Mutating a minibinder against a Streptomyces RapZ C-terminal domain-containing protein

The target is a RapZ C-terminal domain-containing protein from Streptomyces, or possibly one domain of it: MGFPDSVSPFPRVRVESFSLTREIPESGTGCLLLDLRETGLFDSDARDDLRGRNGKDTEVFQYVLSSPTAYAVLERTCDQVQPLITCNTRWQLPVRILIGDERGRTRSVVIADMLTDILNARGITAECLHHHLGASS

The starting design is a 77-residue minibinder: MFRVRVGDPEDELKIGFYFTGETLEEVFESIDENLEAIREYKRKYPDLGKLIIKITDADADDYEIVYEIDDEGYRRR

The site combines a target strand (Cys31 to Asp35), the loop before it (Glu23 to Gly30) and a helical face (Ala72 to Cys87). The binder's second strand pairs with the target strand through backbone hydrogen bonds, while its first helix lies against the helical face. All structures and binding effects here come from computation, not measurement. Each mutant is made from the running best, and its mutations carry forward only if it improves on that design.

In I15F/Y18D/S30M, binder Ile15 starts against target Leu34, and binder Ser30 grazes target Thr29. Binder Tyr18 lies across target Ile24, Ser27, Cys31, Leu33 and Leu98. The short version: likely worse binding. Phe15 adds target Val73 and Arg76, and Met30 rests on Thr29, but Asp18 loses Ile24 and Leu98 while hydrogen bonding to Ser27. A small charged group on this largely nonpolar patch may outweigh the gains.

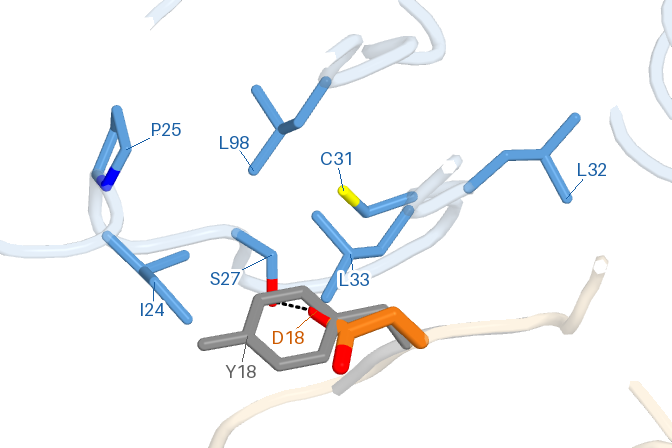
Y18D, with the old side chain gray, the new one orange, and target residues including Ile24, Ser27, Leu33 and Leu98 blue. Here and below, any dashes link polar atoms that lie close in one sampled model; the discussion ignores those that don't recur across predictions.

Y18L changes only that tyrosine, which spans the target's loop and strand. Against the target, this mutant is predicted to perform worse than the running best. Leu18 keeps the backbone bond to target Cys31 and touches Cys31 and Leu33, but misses Ile24, Ser27 and Leu98. Being hydrophobic is apparently not enough without the ring's reach.

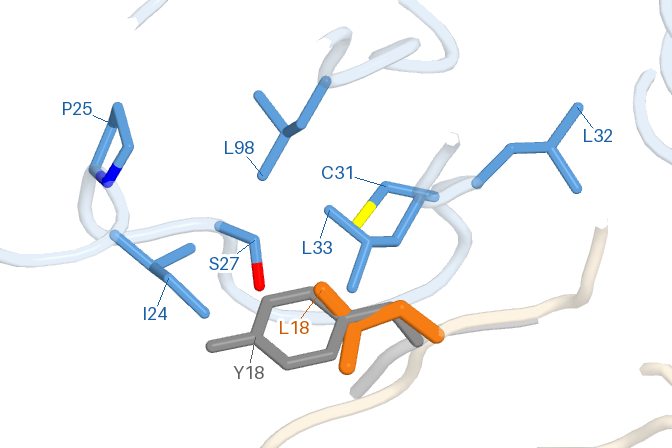
Y18L among target Ile24, Ser27, Cys31, Leu33 and Leu98.

N34E/I69V replaces binder Asn34, a helix residue hydrogen bonded to target Thr29, and binder Ile69, which has no lasting target contact. The pair is predicted to boost affinity, and the mutant becomes the running best. Glu34 lies against target Gly30, binder Tyr18 gains a hydrogen bond to the backbone of target Pro25, and binder Thr20 shifts its backbone pairing from target Gly28 to Ser27. The target loop may be better seated, though neither mutation can take the credit alone.

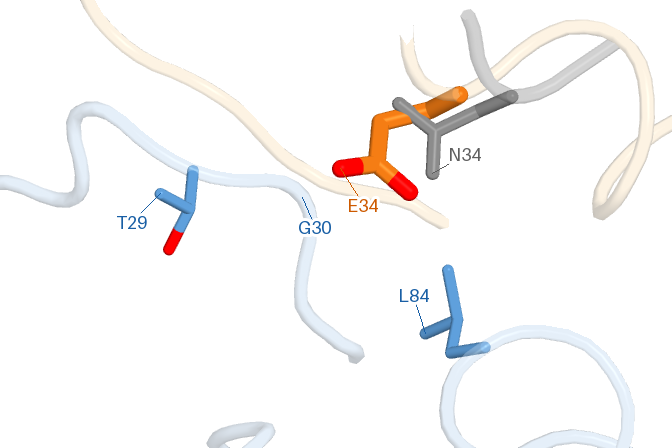
N34E beside target Thr29, Gly30 and Leu84.

I15L/F17Q/Y18N alters the binder's second strand, where Ile15 touches target Leu34 and Arg76, Phe17 meets target Leu32, Gln80 and Leu84, and Tyr18 covers the patch around target Ile24. Affinity is estimated to be far lower than that of the running best, and no reliable bound arrangement emerges. Trading both aromatic rings for polar amides probably strips away much of the interface's nonpolar core.

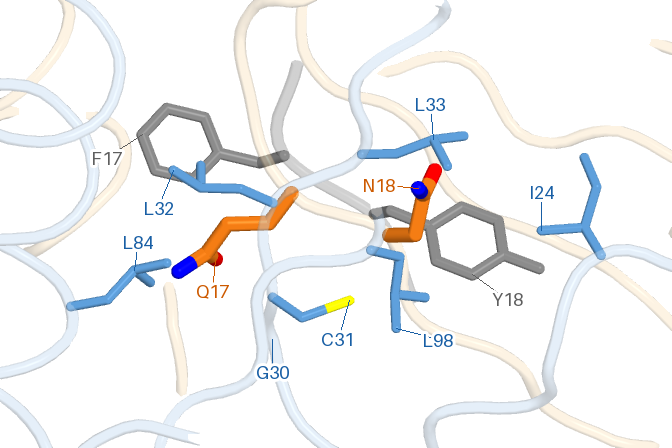
Y18N and F17Q laid onto the earlier design's pose, near target Ile24, Leu32, Leu33 and Leu84.

D61E/Y63F changes binder Asp61 and Tyr63, loop residues with no persistent hold on the target. Compared with the running best, the computed outcome is negative for binding. Neither new side chain engages the target, so the contacts do not explain the loss.

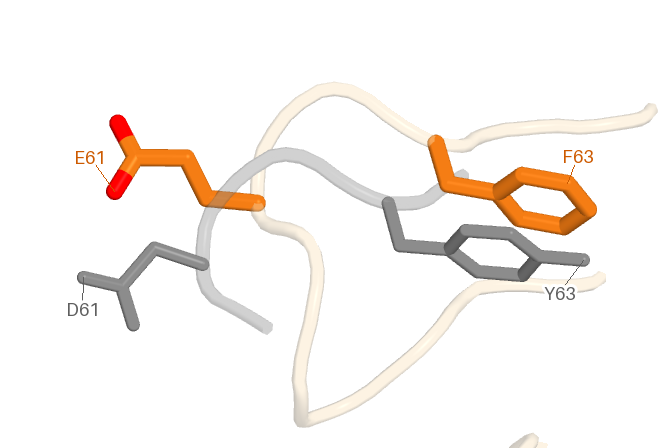
D61E and Y63F, with no target residue near enough to draw.

In L13D/T20S, binder Leu13 starts against target Ala72 and Arg76, while binder Thr20 touches target Glu26 and hydrogen bonds to the backbone of target Ser27. In short, binding is likely far worse. The mutant cannot be placed on the target with confidence. Aspartate probably suits the leucine's nonpolar seat poorly, even with an arginine nearby, but the loss of the threonine's methyl may also matter.

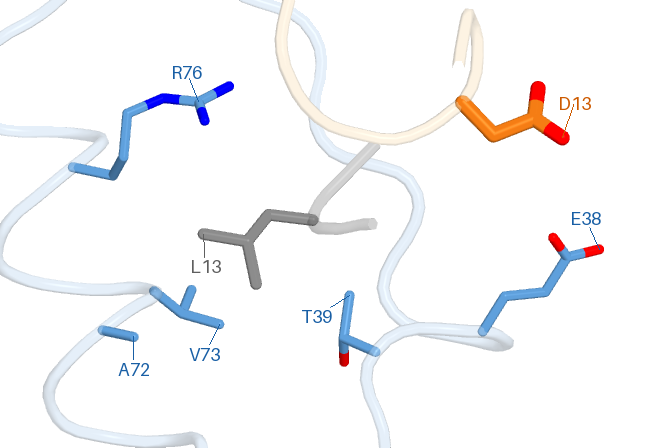
L13D laid onto the earlier design's pose, near target Ala72, Val73 and Arg76.

D11Q/I15D/S30L replaces binder Asp11, which forms a salt bridge with target Arg76, binder Ile15, which touches target Leu34 and Arg76, and binder Ser30, which bonds to the backbone of target Gly28. In the prediction, this mutant performs far worse than the running best. Its position on the target is uncertain. Burying a charge beside Leu34 while giving up a salt bridge is a plausible cause.

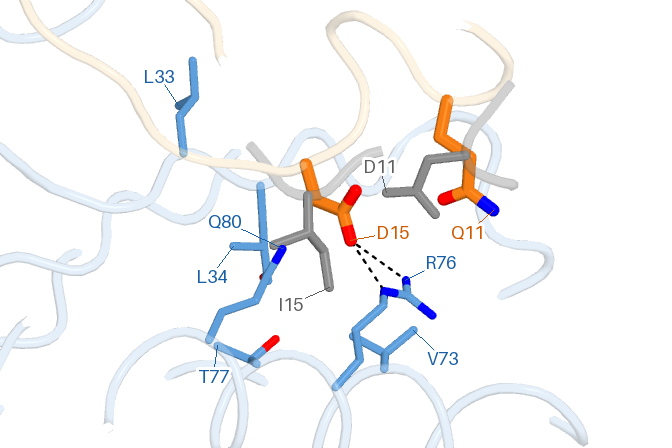
I15D and D11Q near target Leu34, Val73, Arg76 and Gln80.

G16H/L35M/K54T changes binder Gly16, whose backbone pairs with target Leu33, along with binder Leu35 and Lys54, neither in regular contact with the target. Together they are predicted to boost affinity greatly, giving a new running best. His16 keeps the backbone bond, binder Ile15 gains target Gln80, and binder Arg5 leaves Leu33. Met35 and Thr54 stay off the interface. Histidine and threonine generally suit strands better than glycine and lysine do, so the binder's sheet may be steadier, but the individual effects are not separated.

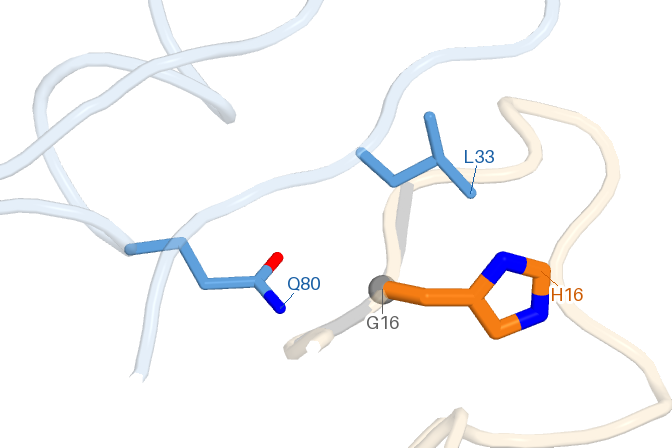
G16H with target Leu33 and Gln80.

E12A shortens binder Glu12, a loop residue that only brushes target Glu38 and Thr39. Its affinity is estimated to be lower than that of the running best. Ala12 brushes the same residues, while elsewhere a salt bridge from binder Arg3 to target Glu23 disappears. The local contacts offer no explanation, and the effect may be indirect.

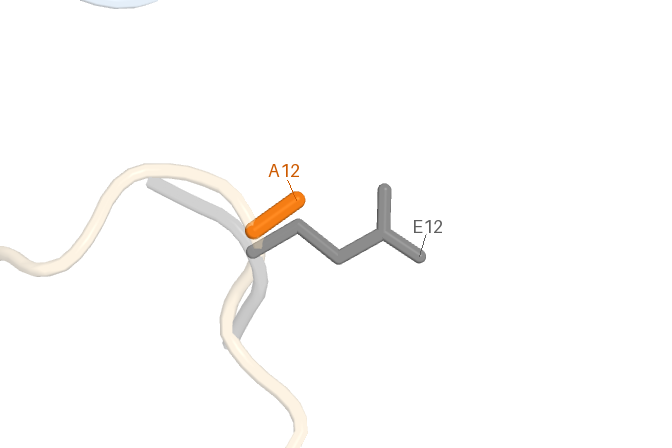
E12A, with no target residue close enough to show.

In I15M/E33K/A37G, binder Ile15 starts on target Leu34, Arg76 and Gln80, binder Glu33 forms a salt bridge with target Arg90, and binder Ala37 nestles against target Pro83, Leu84 and Cys87. The computed outcome is strongly negative for binding. Met15 keeps its neighbours and adds target Thr77, but Lys33 and Gly37 both lose hold of the target. The charge reversal and a helix-loosening glycine are the likelier causes, although methionine is not cleared.

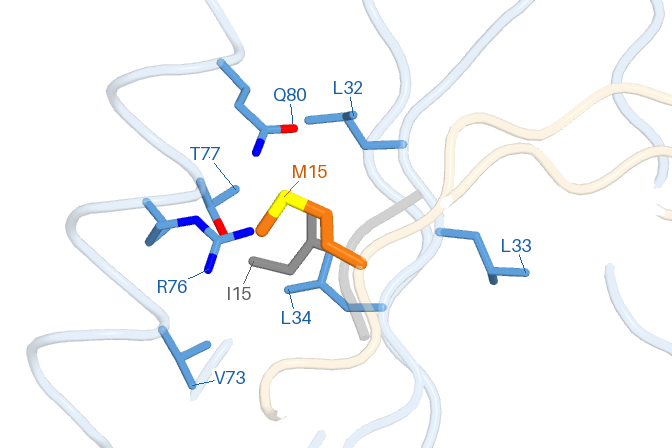
I15M among target Leu34, Arg76, Thr77 and Gln80.

V6T alters binder Val6, a first-strand residue without a stable target contact. The short version is likely better binding, and the mutation joins the running best. Thr6 also stays off the target. Binder Tyr18 trades packing on target Cys31 for Ser27, and binder Phe19 moves from target Gly30 to Gly28 and Thr29. A subtle adjustment of the sheet is possible, but no direct contact accounts for the gain.

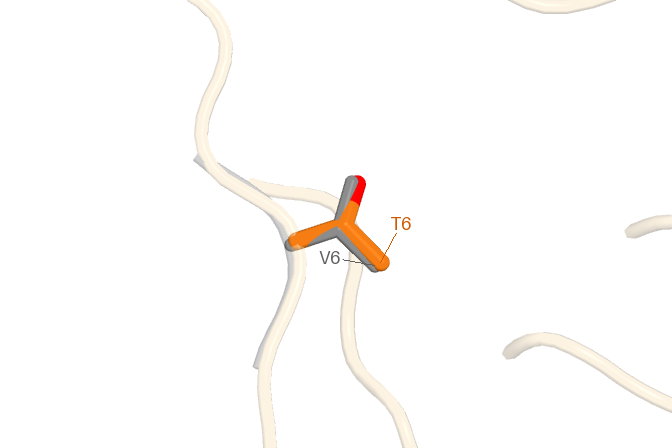
V6T, with no target residue within drawing range.

H16I/Y18D/F19L returns to the binder's second strand, where His16 pairs with target Leu33, Tyr18 covers target Ile24, Ser27, Leu33 and Leu98, and Phe19 rests on target Gly28 and Thr29. The mutant is predicted to perform far worse than the running best, and it yields no dependable complex. Losing Tyr18 fits the earlier setbacks at that position, though the other mutations may contribute.

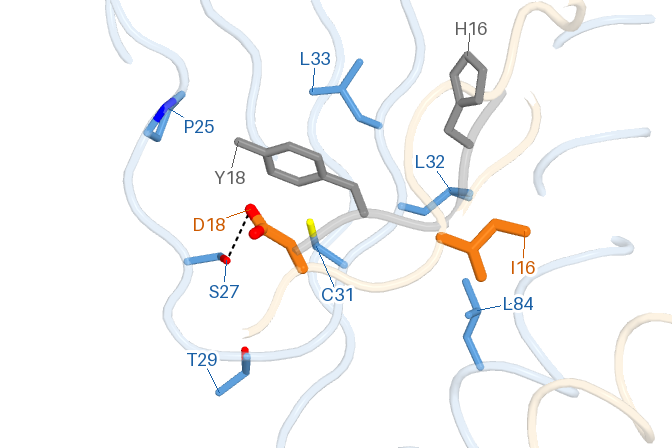
Y18D and H16I near target Pro25, Ser27, Cys31 and Leu33.

E22Y replaces binder Glu22, a loop residue close to the like charge of target Glu26. The mutation is predicted to leave affinity about the same, and it is not kept. Tyr22 hydrogen bonds to Glu26, but binder Phe19 loses target Gly28 and Thr29. The changes may cancel, or water may already screen the repulsion.

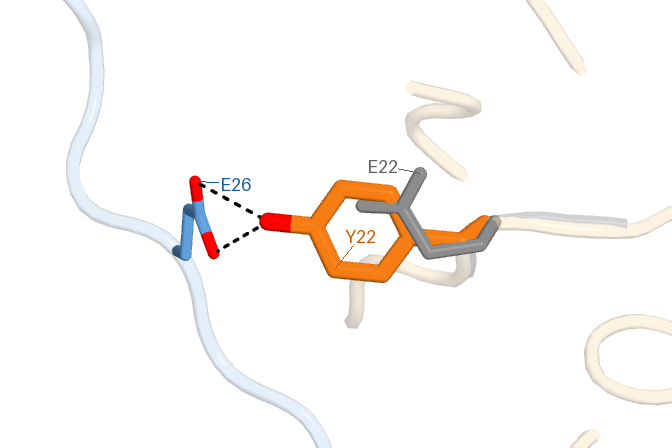
E22Y beside target Glu26.

L13A trims binder Leu13, which now sits on target Ala72, Val73 and Arg76. Estimated affinity is far lower than that of the running best. Ala13 only grazes Arg76. This single mutation suggests that the site needs nonpolar bulk to reach the target helix, which also fits the result for L13D/T20S.

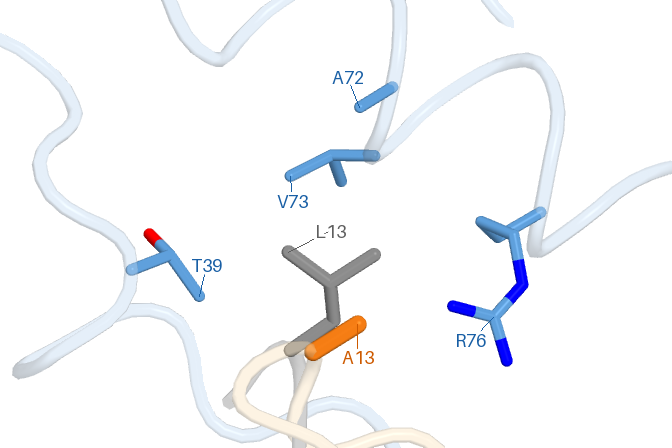
L13A facing target Ala72, Val73 and Arg76.

L13F/Y18G changes that same leucine together with binder Tyr18, which covers the target's Ile24 patch and bonds to the backbone of target Pro25. Against the running best, the computed outcome is strongly negative for binding. Phe13 keeps the leucine's contacts and adds target Thr39 and Thr69, whereas Gly18 retains only the backbone bond to target Cys31. The missing tyrosine probably dominates, leaving the value of Phe13 unknown.

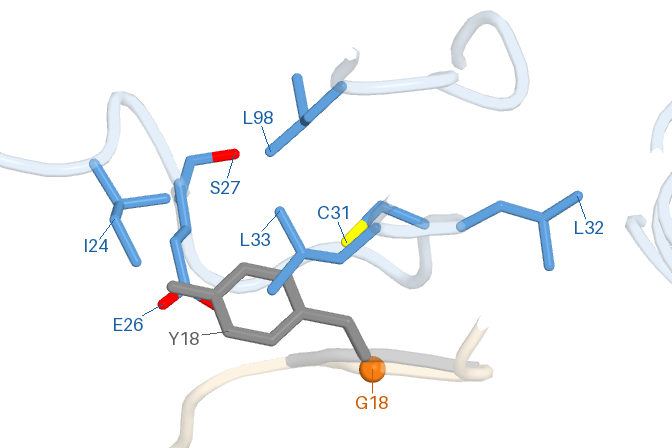
Y18G with target Ile24, Ser27, Cys31, Leu33 and Leu98.

Y41R replaces binder Tyr41, a helix residue that hydrogen bonds to target Arg76 and leans on target Gln80 and Pro83. In brief, binding is likely far worse. Arg41 still touches Gln80 but brings a positive charge close to Arg76, and binder Ile15 and Phe17 both lose Gln80. Repulsion in place of a hydrogen bond probably unsettles the surrounding packing.

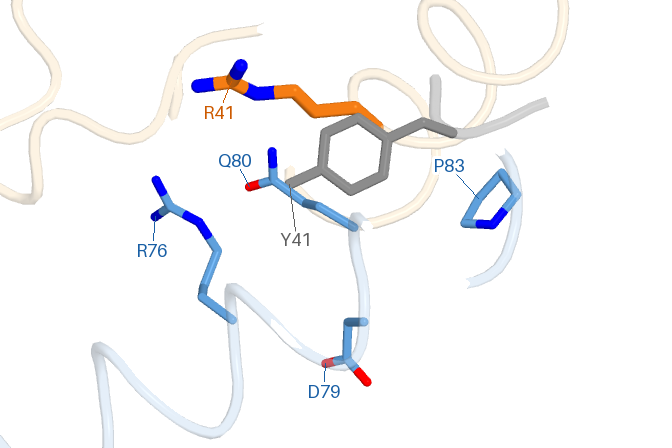
Y41R near target Arg76, Asp79, Gln80 and Pro83.

E36W/E40V changes two glutamates on the binder helix, with Glu36 touching target Cys87 and Glu40 touching target Pro83. The mutant is expected to perform worse than the running best. Trp36 spreads over target Pro83, Thr86 and Cys87, and Val40 keeps Pro83. The added contact does not explain a loss, but valine's poor fit to helices or exposed nonpolar surface might.

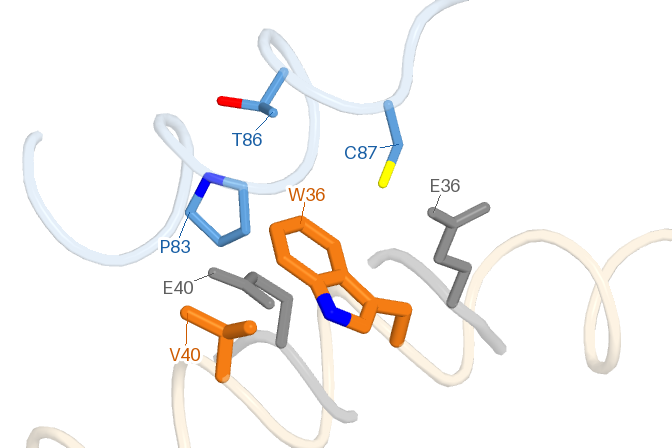
E36W and E40V against target Pro83, Thr86 and Cys87.

T20L replaces binder Thr20, which touches target Glu26 and bonds to the backbone of target Ser27 through both its backbone and its side chain. The mutation is predicted to compromise affinity severely. Leu20 keeps Glu26 and the backbone pairing but has no hydroxyl for the other bond, and binder Tyr18 loses its bond to target Pro25. A small polar side chain seems to help hold this target loop.

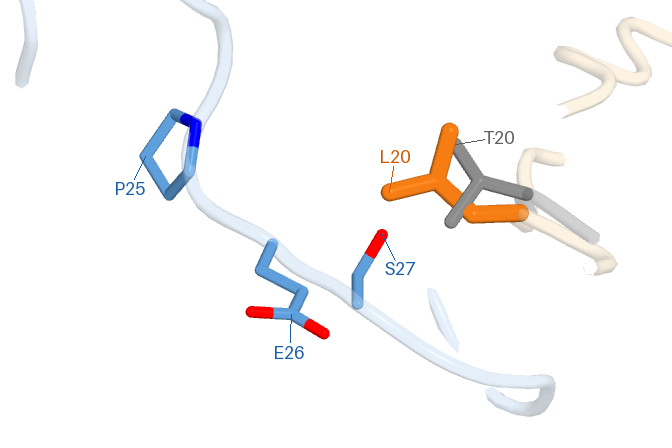
T20L beside target Pro25, Glu26 and Ser27.

The best design overall carries V6T/G16H/N34E/L35M/K54T/I69V, has a confidently modelled interface and is predicted to bind far better than the start: MFRVRTGDPEDELKIHFYFTGETLEEVFESIDEEMEAIREYKRKYPDLGKLIITITDADADDYEIVYEVDDEGYRRR

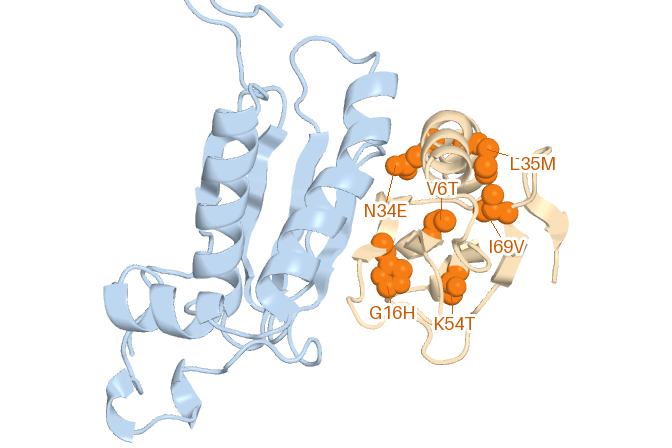
The whole final complex, with the target pale blue, the binder pale orange and the side chains that differ from the start as orange spheres.

The predictions favor a binder strand that pairs with the backbone of target Ser27, Cys31, Leu33 and Asp35 and carries large nonpolar side chains. Single mutations give the clearest evidence. The binder does best with aromatic Tyr18 reaching target Ile24 and Leu98, bulky Leu13 on target Ala72 and Val73, the hydroxyl of Thr20 at target Ser27, and neutral Tyr41 bonding to target Arg76. Combined mutations suggest, less firmly, keeping binder Ile15 and Phe17 hydrophobic, Ala37 against the target helix, and Glu33 and Glu34 acidic.

The predictions disfavor shrinking or charging the nonpolar anchors, placing a positive charge beside target Arg76, and assuming that more hydrophobic contact at the rim must help. Every predicted gain leaves the anchors intact and includes a mutation away from the interface, so the positions that support them are also worth varying.